# Mutating an antibody Fv against a molybdopterin synthase sulfur carrier subunit

This site on the molybdopterin synthase sulfur carrier subunit from Chloroflexota poses a mixed chemical problem. A binder must cover hydrophobic strand residues, accommodate charges around them, and meet a glycine-rich loop that offers mostly backbone. All structures and effects here come from computation, not experiment.

Target: MNIHIRYFASLREIVGRSEETLTLSEGASVADARTHLLTRYPRLQSIIERCIYALNKQYVPMETTLHDGDEVVFIPPMGGGRECSQSR

Starting Fv: VH: EVQLVESGGGLVQPGGSLRLSCAASGFTVSINFMTWVRQAPGKGLEWVSVIYPNGNIYYADSVKGRFTISRHNSKNTLFLQMNSLRAEDTAVYYCARTSYDPERYVWGQGTTVTVSS VL: DIQMTQSPSSLSASVGDRVTITCRASQSILDELNWYQQKPGKAPKLLIFAASSLKTGAPSRFSGSGSGTDFTLTISSLQPEDFATYYCQQYYSLSRLTFGQGTKLEIK

The predicted pose of the binder on its target:
């Protein structure tokens, strides 16, 4: 199945693009998409585990099952430089 | 049909407290980014606080420790508890739904807080 | 925090003039920048998102450009109803949205 990914903020910077399509097995979850992205873009490791997830513009937990044509957005919990000093 | 309505503004003395309310209709508060923005008379817009769908909360440095953002899911309402108020907190306070997608932003019409001796 | 600096802080122009307002971010925000119009006593109204995308229903005389740190709002032919204050706002950081200080546009 084909899943549309949109990148935001620091994830866009690391990935180098605003969007792409992933091909995943039928029945894959948001967590499976996350694992796939970590394999492709290892620099996401410290950020993507803390992301908030949107599925078709609704915020969802990572266990949520995906379907063909779904749009998934990974939203970092903080942007702009001060994340570590606030989230201790 | 999507709407935000602020209330609870008024005149208060320095050191006092107020609780602002923001009632939402047409969408669910608990699954959205909800934000307070203020504007002092004749001044620009200043971000105050945000509560994330997952419950994470962030404050502007100017209000941290004095203001508390919260929400009541059953009432579909966002709140801002303002303690230890100062003259510089005088502003129109806007409630907003914010997002990674700016086209999803919704603004209230604001409620006025005046902190004056 | 990501500081947003607008220039000028105010300007006067005539109907029909081309007007340019600039906004600079203290760090790269990609294209994740909004432009708002605010009239006295009203909430801000979104004109431009993603630096250059015109909000549906906004007049086509408004345009935006830029990426990274430097951004521009242009009004190609000023109209009487464009009397307002304009704000840039970054949404690169959802936990710390910041606005420029505003540009007051006066029409003569």
């Amino acid at each position: 199945m084909n899943i549309h990914i949109r990148y935001f903020a620091s994830l866009r910077e690391i990935v180098g693009r605003s969007e792409e399509t992933l091909t995943l097995s039928e029945g894959a979850s948001v967590a499976d998409a996350r694992t796939h992205l970590l394999t492709r873009y290892p620099r996401l490791q410290s950020i993507i585990e803390r992301c908030i997830y949107a599925l078709n513009k609704q915020y969802v937990p990572m266990e949520t099952t995906l379907h063909d044509g779904d749009e998934v957005v990974f939203i970092p919990p903080m942007g702009g430089g001060r994340e570590c000093s606030q989230s201790r | 049909e999507v709407q935000l309505v602020e209330s609870g503004g008024g005149l208060v003395q320095p050191g006092g407290s107020l609780r602002l309310s923001c009632a939402a209709s047409g969408f669910t508060v608990s699954i959205n980014f909800m934000t307070w923005v203020r504007q002092a008379p004749g001044k620009g817009l200043e971000w105050v606080s945000v509560i994330y769908p997952n419950g994470n909360i962030y404050y502007a440095d100017s209000v941290k420790g004095r203001f508390t953002i919260s929400r009541h899911n059953s009432k579909n309402t966002l709140f801002l508890q303002m303690n230890s108020l100062r003259a510089e907190d005088t502003a129109v306070y806007y409630c907003a739904r914010t997002s990674y997608d700016p086209e999803r932003y919704v603004w209230g019409q604001g409620t006025t807080v005046t902190v004056s001796s | 925090d990501i500081q947003m600096t607008q220039s000028p802080s105010s300007l006067s122009a005539s109907v029909g003039d081309r007007v340019t307002i600039t906004c600079r971010a203290s760090q790269s925000i990609l294209d994740e920048l909004n432009w708002y119009q605010q009239k006295p006593g009203k909430a801000p109204k979104l004109l431009i998102f993603a630096a250059s995308s015109l909000k549906t229903g906004a007049p086509s005389r408004f345009s935006g450009s830029g990426s990274g740190t430097d951004f521009t709002l242009t009004i190609s032919s000023l109209q009487p109803e464009d009397f307002a204050t304009y704000y840039c706002q970054q949404y690169y950081s959802l936990s710390r949205l910041t606005f420029g200080q505003g540009t007051k546009l006066e029409i003569k």

Numbering is sequential along each chain. Each step mutates the current lead, initially the starting Fv.

## 1. Light-chain Ser95Lys

When light-chain Ser95Lys is introduced, predicted binding is weakened. This CDR-L3 serine only grazes target Pro77 and Met78, neither of which offers lysine a countercharge. The variant cannot be placed confidently, so its contacts are unknown.

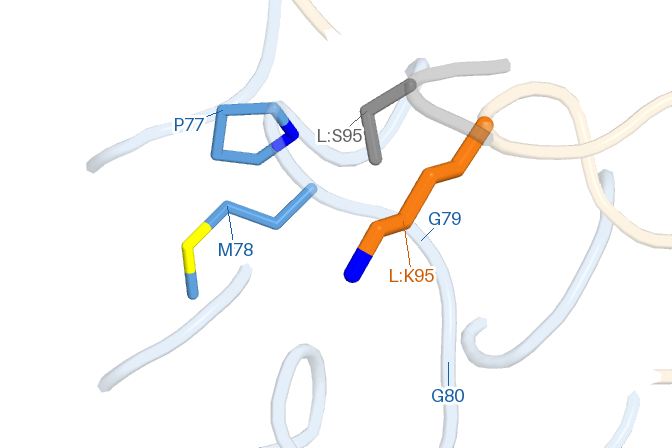
Light-chain Ser95Lys near target Pro77 and Met78, with the old side chain gray, the new one orange and target residues blue. These views use one predicted model apiece and draw its polar contacts as dashes; the text counts only contacts that most of the models share.

## 2. Heavy-chain Tyr58Phe/light-chain Tyr92Trp

It would seem that heavy-chain Tyr58Phe/light-chain Tyr92Trp lowers predicted affinity. Tyr58 in CDR-H2 rests against target Met78, while Tyr92 in CDR-L3 contacts target Ala9, Glu13 and Gly80 and hydrogen-bonds to Glu13. Both hydroxyls are removed and the pose becomes uncertain, but neither mutation is isolated.

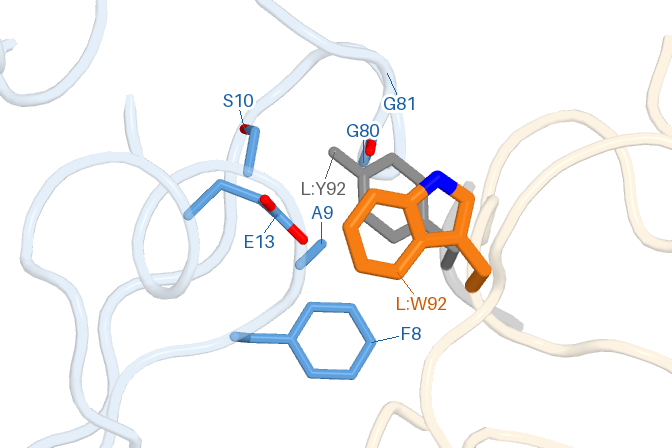
Light-chain Tyr92Trp with target Ala9, Glu13 and Gly80.

## 3. Heavy-chain Tyr100Phe

Heavy-chain Tyr100Phe is likely a setback for predicted binding. This CDR-H3 tyrosine lies against target Phe8, Ala54, Tyr59, Val73 and Ile75. Phenylalanine should suit such hydrophobic neighbours, yet no reliable pose emerges. The hydroxyl appears to matter, although the contacts do not show why.

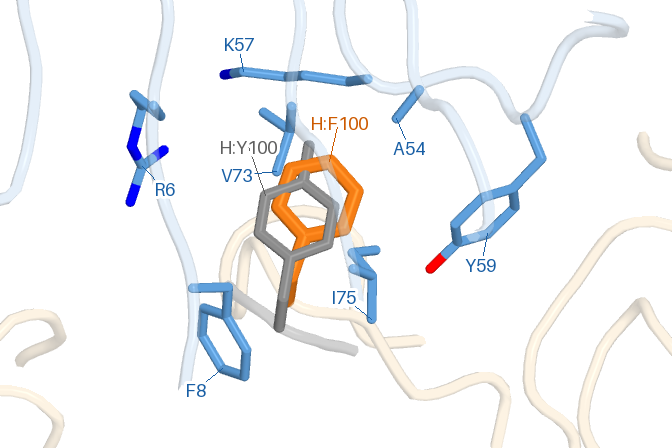
Heavy-chain Tyr100Phe among target Phe8, Ala54, Tyr59, Val73 and Ile75.

## 4. Heavy-chain Asn54Trp/light-chain Tyr92Ile

The binder is changed by heavy-chain Asn54Trp/light-chain Tyr92Ile, and predicted binding is impaired. Asn54 in CDR-H2 meets target Ile52, where tryptophan may be too bulky. Isoleucine cannot reproduce the Tyr92 hydrogen bond to target Glu13. Either could explain the unresolved pose.

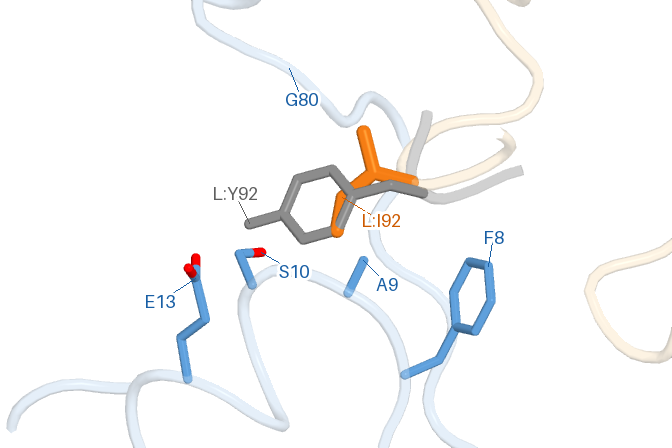
Light-chain Tyr92Ile, laid onto the earlier pose, near target Ala9 and Glu13.

## 5. Heavy-chain Pro53Arg

With heavy-chain Pro53Arg, modelled binding is weakened. The proline sits against target Tyr59 and may also constrain CDR-H2. Flexible, charged arginine plausibly serves neither role as well, and the complex is no longer modelled with confidence.

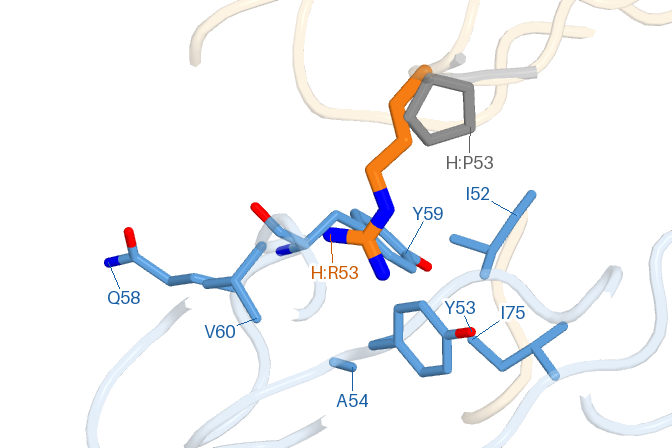
Heavy-chain Pro53Arg, laid onto the earlier pose, near target Ile52 and Tyr59.

## 6. Light-chain Asp31Trp

Light-chain Asp31Trp appears to leave computed affinity lower. This CDR-L1 aspartate forms a salt bridge with target Arg12. Tryptophan can stack on arginine, but no dependable pose results, suggesting that the charge is more useful here.

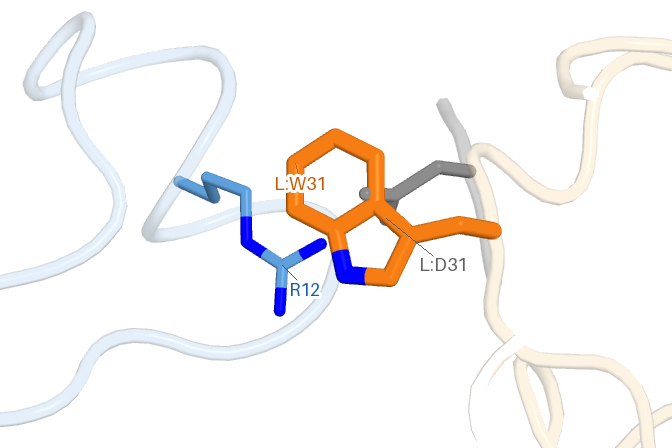
Light-chain Asp31Trp beside target Arg12.

## 7. Heavy-chain Tyr58Trp

Heavy-chain Tyr58Trp is a predicted setback. A larger ring might cover more of target Met78, but the variant's placement is uncertain. Together with step 2, this hints that tyrosine's shape or hydroxyl suits the position.

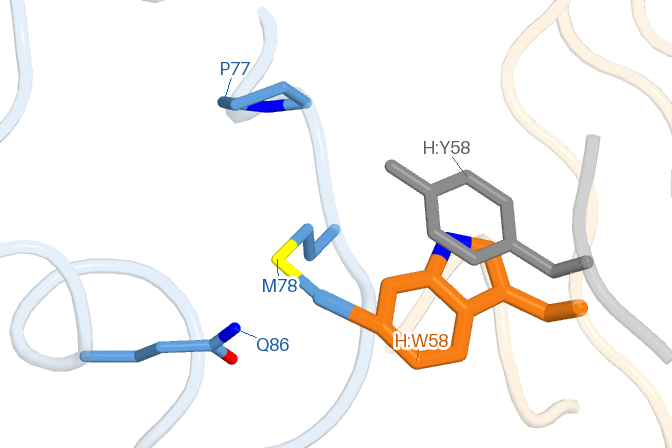
Heavy-chain Tyr58Trp near target Pro77 and Met78.

## 8. Light-chain Ser93Asp

The binder receives light-chain Ser93Asp, and predicted binding is enhanced. In CDR-L3, the serine brushes target Gly79, whereas the aspartate brushes Met78. A carboxylate could suit this loop's backbone amides, but such faint contacts do not establish the cause. This variant becomes the current lead.

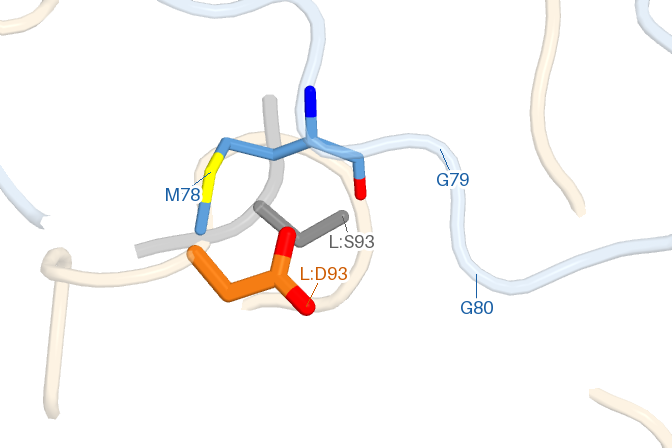
Light-chain Ser93Asp beside target Met78, Gly79 and Gly80.

## 9. Heavy-chain Ile31Val/Tyr100Arg

When heavy-chain Ile31Val/Tyr100Arg is introduced, predicted binding is greatly weakened. Ile31 in CDR-H1 has only marginal contact with target Tyr59. Arginine replaces the Tyr100 ring with a charge on the hydrophobic patch, making it the likelier, though unproven, cause of the lost pose.

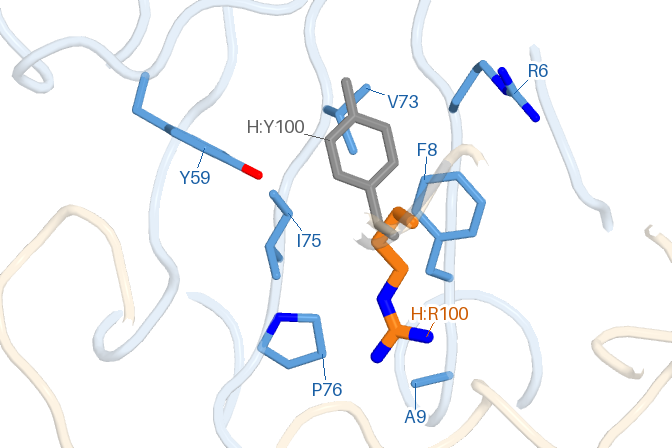
Heavy-chain Tyr100Arg with target Arg6, Phe8, Tyr59 and Ile75.

## 10. Heavy-chain Asp101Tyr/light-chain Tyr92Ile

It would seem that heavy-chain Asp101Tyr/light-chain Tyr92Ile leaves predicted affinity far lower. The pair removes both the CDR-H3 salt bridge to target Lys57 and the hydrogen bond to target Glu13. No trustworthy pose remains, and the two losses cannot be separated.

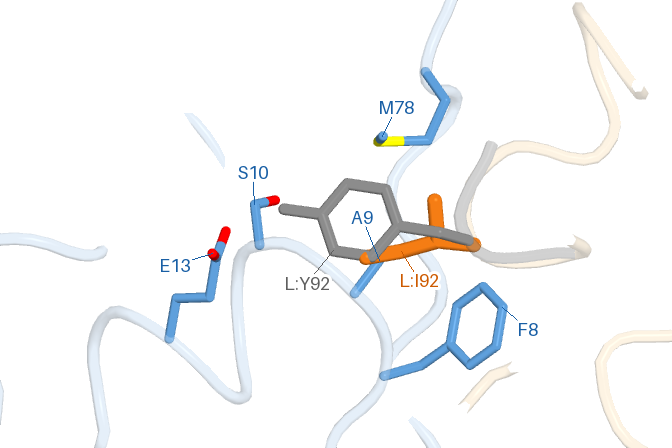
Light-chain Tyr92Ile, laid onto the earlier pose, near target Phe8, Ala9 and Glu13.

## 11. Heavy-chain Gly55Tyr/Tyr100Ile

Heavy-chain Gly55Tyr/Tyr100Ile is likely a major setback for computed binding, leaving the pose undetermined. Gly55 makes no stable target contact but may permit a turn in CDR-H2. Isoleucine keeps position 100 hydrophobic while giving up tyrosine's ring and hydroxyl. Either mutation could be responsible.

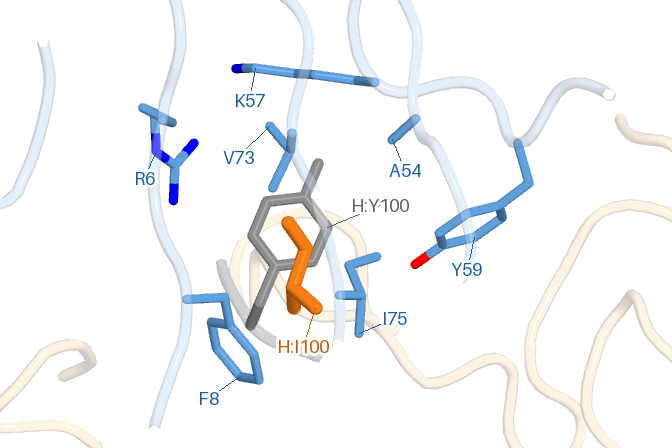
Heavy-chain Tyr100Ile among target Phe8, Tyr59, Val73 and Ile75.

## 12. Heavy-chain Pro53Tyr/Tyr100Lys

The binder is changed by heavy-chain Pro53Tyr/Tyr100Lys, and severe impairment of binding is predicted. Both original residues contact target Tyr59. Extra bulk at 53 and a charge at 100 may each disturb that packing, but the model is too uncertain to tell.

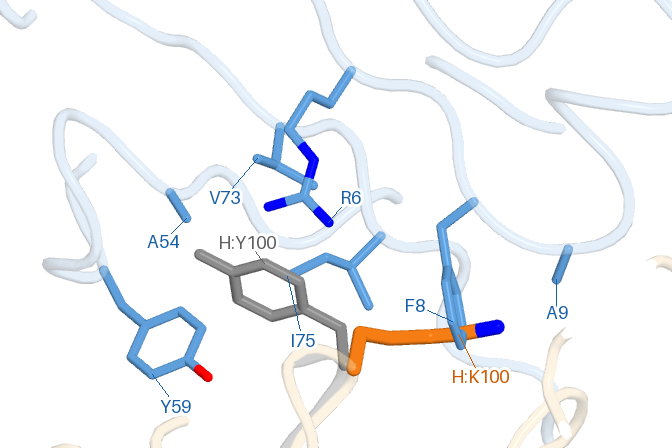
Heavy-chain Tyr100Lys, laid onto the earlier pose, near target Phe8, Tyr59 and Ile75.

## 13. Light-chain Ser28Tyr

When light-chain Ser28Tyr is introduced, modelled binding weakens sharply and the pose becomes unreliable. This CDR-L1 serine scarcely reaches target Glu13, so lost contact does not explain the effect. The ring may crowd its surroundings.

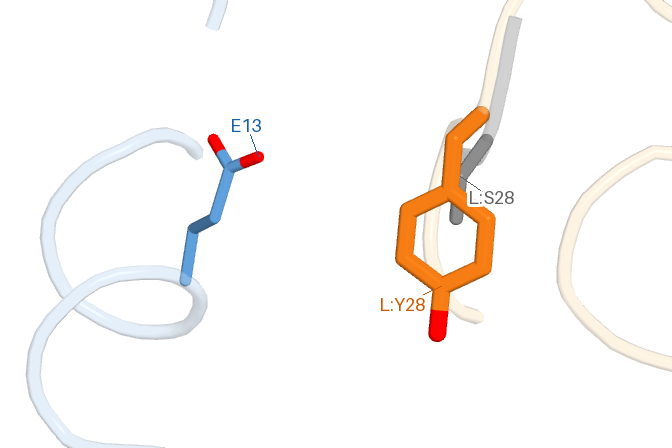
Light-chain Ser28Tyr near target Glu13.

## 14. Heavy-chain Tyr105Ala

Heavy-chain Tyr105Ala appears to leave predicted affinity higher. Neither side chain at this CDR-H3 position contacts the target consistently. Any benefit is presumably indirect, perhaps through the loop bearing Tyr100 and Asp101. The current lead now also carries Ala105.

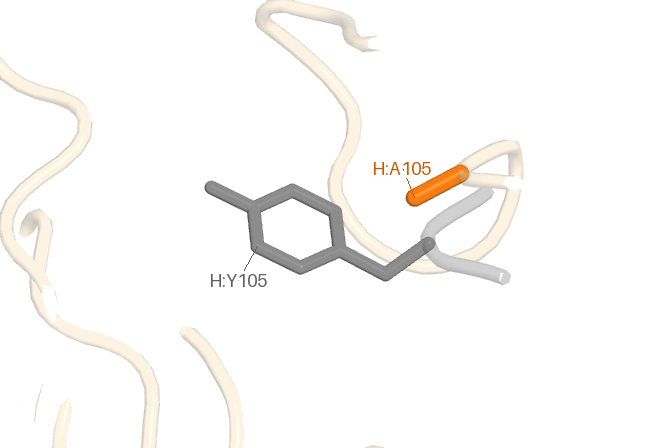
Heavy-chain Tyr105Ala, with no target residue close enough to draw.

## 15. Heavy-chain Phe33Tyr/Asp101Tyr

Heavy-chain Phe33Tyr/Asp101Tyr is likely a large setback for predicted binding. Phe33 in CDR-H1 nestles against target Ile52 and Tyr59, where a hydroxyl may fit poorly. The Lys57 salt bridge is again forfeited, as in step 10, but is not isolated as the cause. The pose is unresolved.

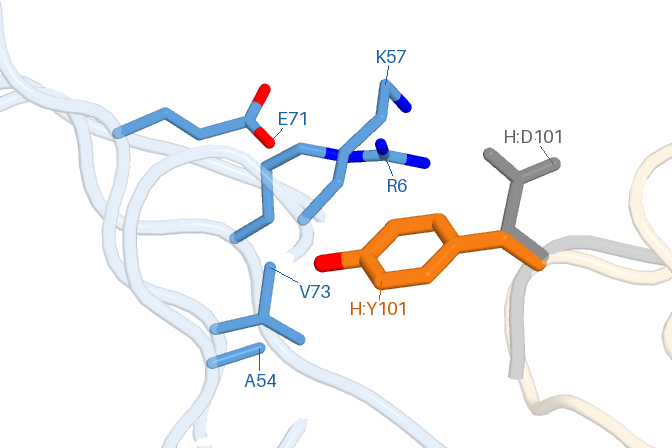
Heavy-chain Asp101Tyr, laid onto the earlier pose, near target Arg6 and Lys57.

## 16. Heavy-chain Ile31Asn/Asn56Asp

The binder is changed by heavy-chain Ile31Asn/Asn56Asp, and predicted binding is enhanced. Asn31 skims target Tyr59 as isoleucine does, and position 56 in CDR-H2 still lacks a lasting contact. Elsewhere, light-chain Arg96 no longer lies close to target Arg82, possibly easing repulsion. Neither mutation can be credited alone, and both are carried forward.

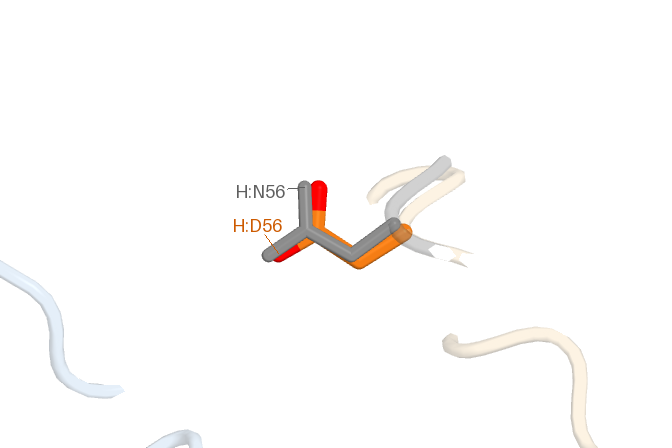
Heavy-chain Asn56Asp, with no target residue close enough to draw.

## The resulting design

The best design combines heavy-chain Ile31Asn/Asn56Asp/Tyr105Ala with light-chain Ser93Asp and is predicted to bind far better than the starting Fv. In its confidently modelled interface, light-chain Asp93 hydrogen-bonds to the backbone of target Gly79.

Final Fv: VH: EVQLVESGGGLVQPGGSLRLSCAASGFTVSNNFMTWVRQAPGKGLEWVSVIYPNGDIYYADSVKGRFTISRHNSKNTLFLQMNSLRAEDTAVYYCARTSYDPERAVWGQGTTVTVSS VL: DIQMTQSPSSLSASVGDRVTITCRASQSILDELNWYQQKPGKAPKLLIFAASSLKTGAPSRFSGSGSGTDFTLTISSLQPEDFATYYCQQYYDLSRLTFGQGTKLEIK

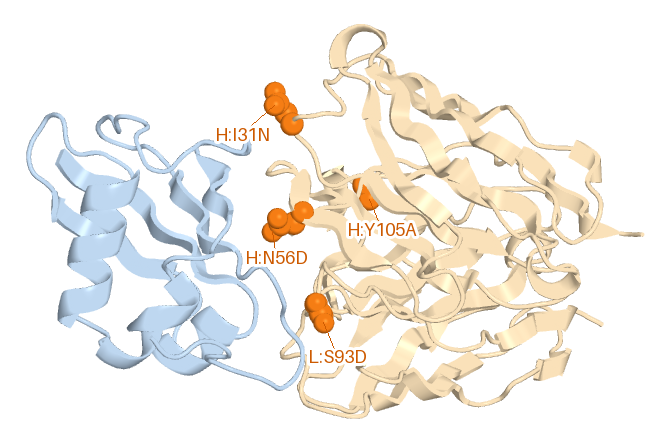
The final complex, with the target pale blue, the binder pale orange and the changed side chains as orange spheres.

## What the predictions favor

The predictions favor aromatic cover for the target's hydrophobic face. Heavy-chain Tyr100 spans Phe8, Ala54, Tyr59, Val73 and Ile75, and even phenylalanine substitutes poorly. Heavy-chain Phe33 and compact Pro53 meet target Tyr59, Tyr58 meets Met78, and Tyr52 packs against Ile52 while hydrogen-bonding to the Pro77 backbone. Light-chain Tyr91 and Leu94 cover target Phe8.

Around this core, the models pair acids with target bases: light-chain Asp31 and Glu32 with Arg12, and heavy-chain Asp101 with Lys57. Target Glu13 takes a hydrogen bond from light-chain Tyr92, and the glycine-rich loop suits light-chain Asp93. The evidence for Phe33, Tyr92 and Asp101 comes only from paired mutations.

The predictions disfavor replacing these salt bridges with aromatics, adding positive charge at heavy-chain 53 or light-chain 95, and enlarging heavy-chain 58 or light-chain 28. They favor keeping the core intact and placing small or polar side chains at its margins.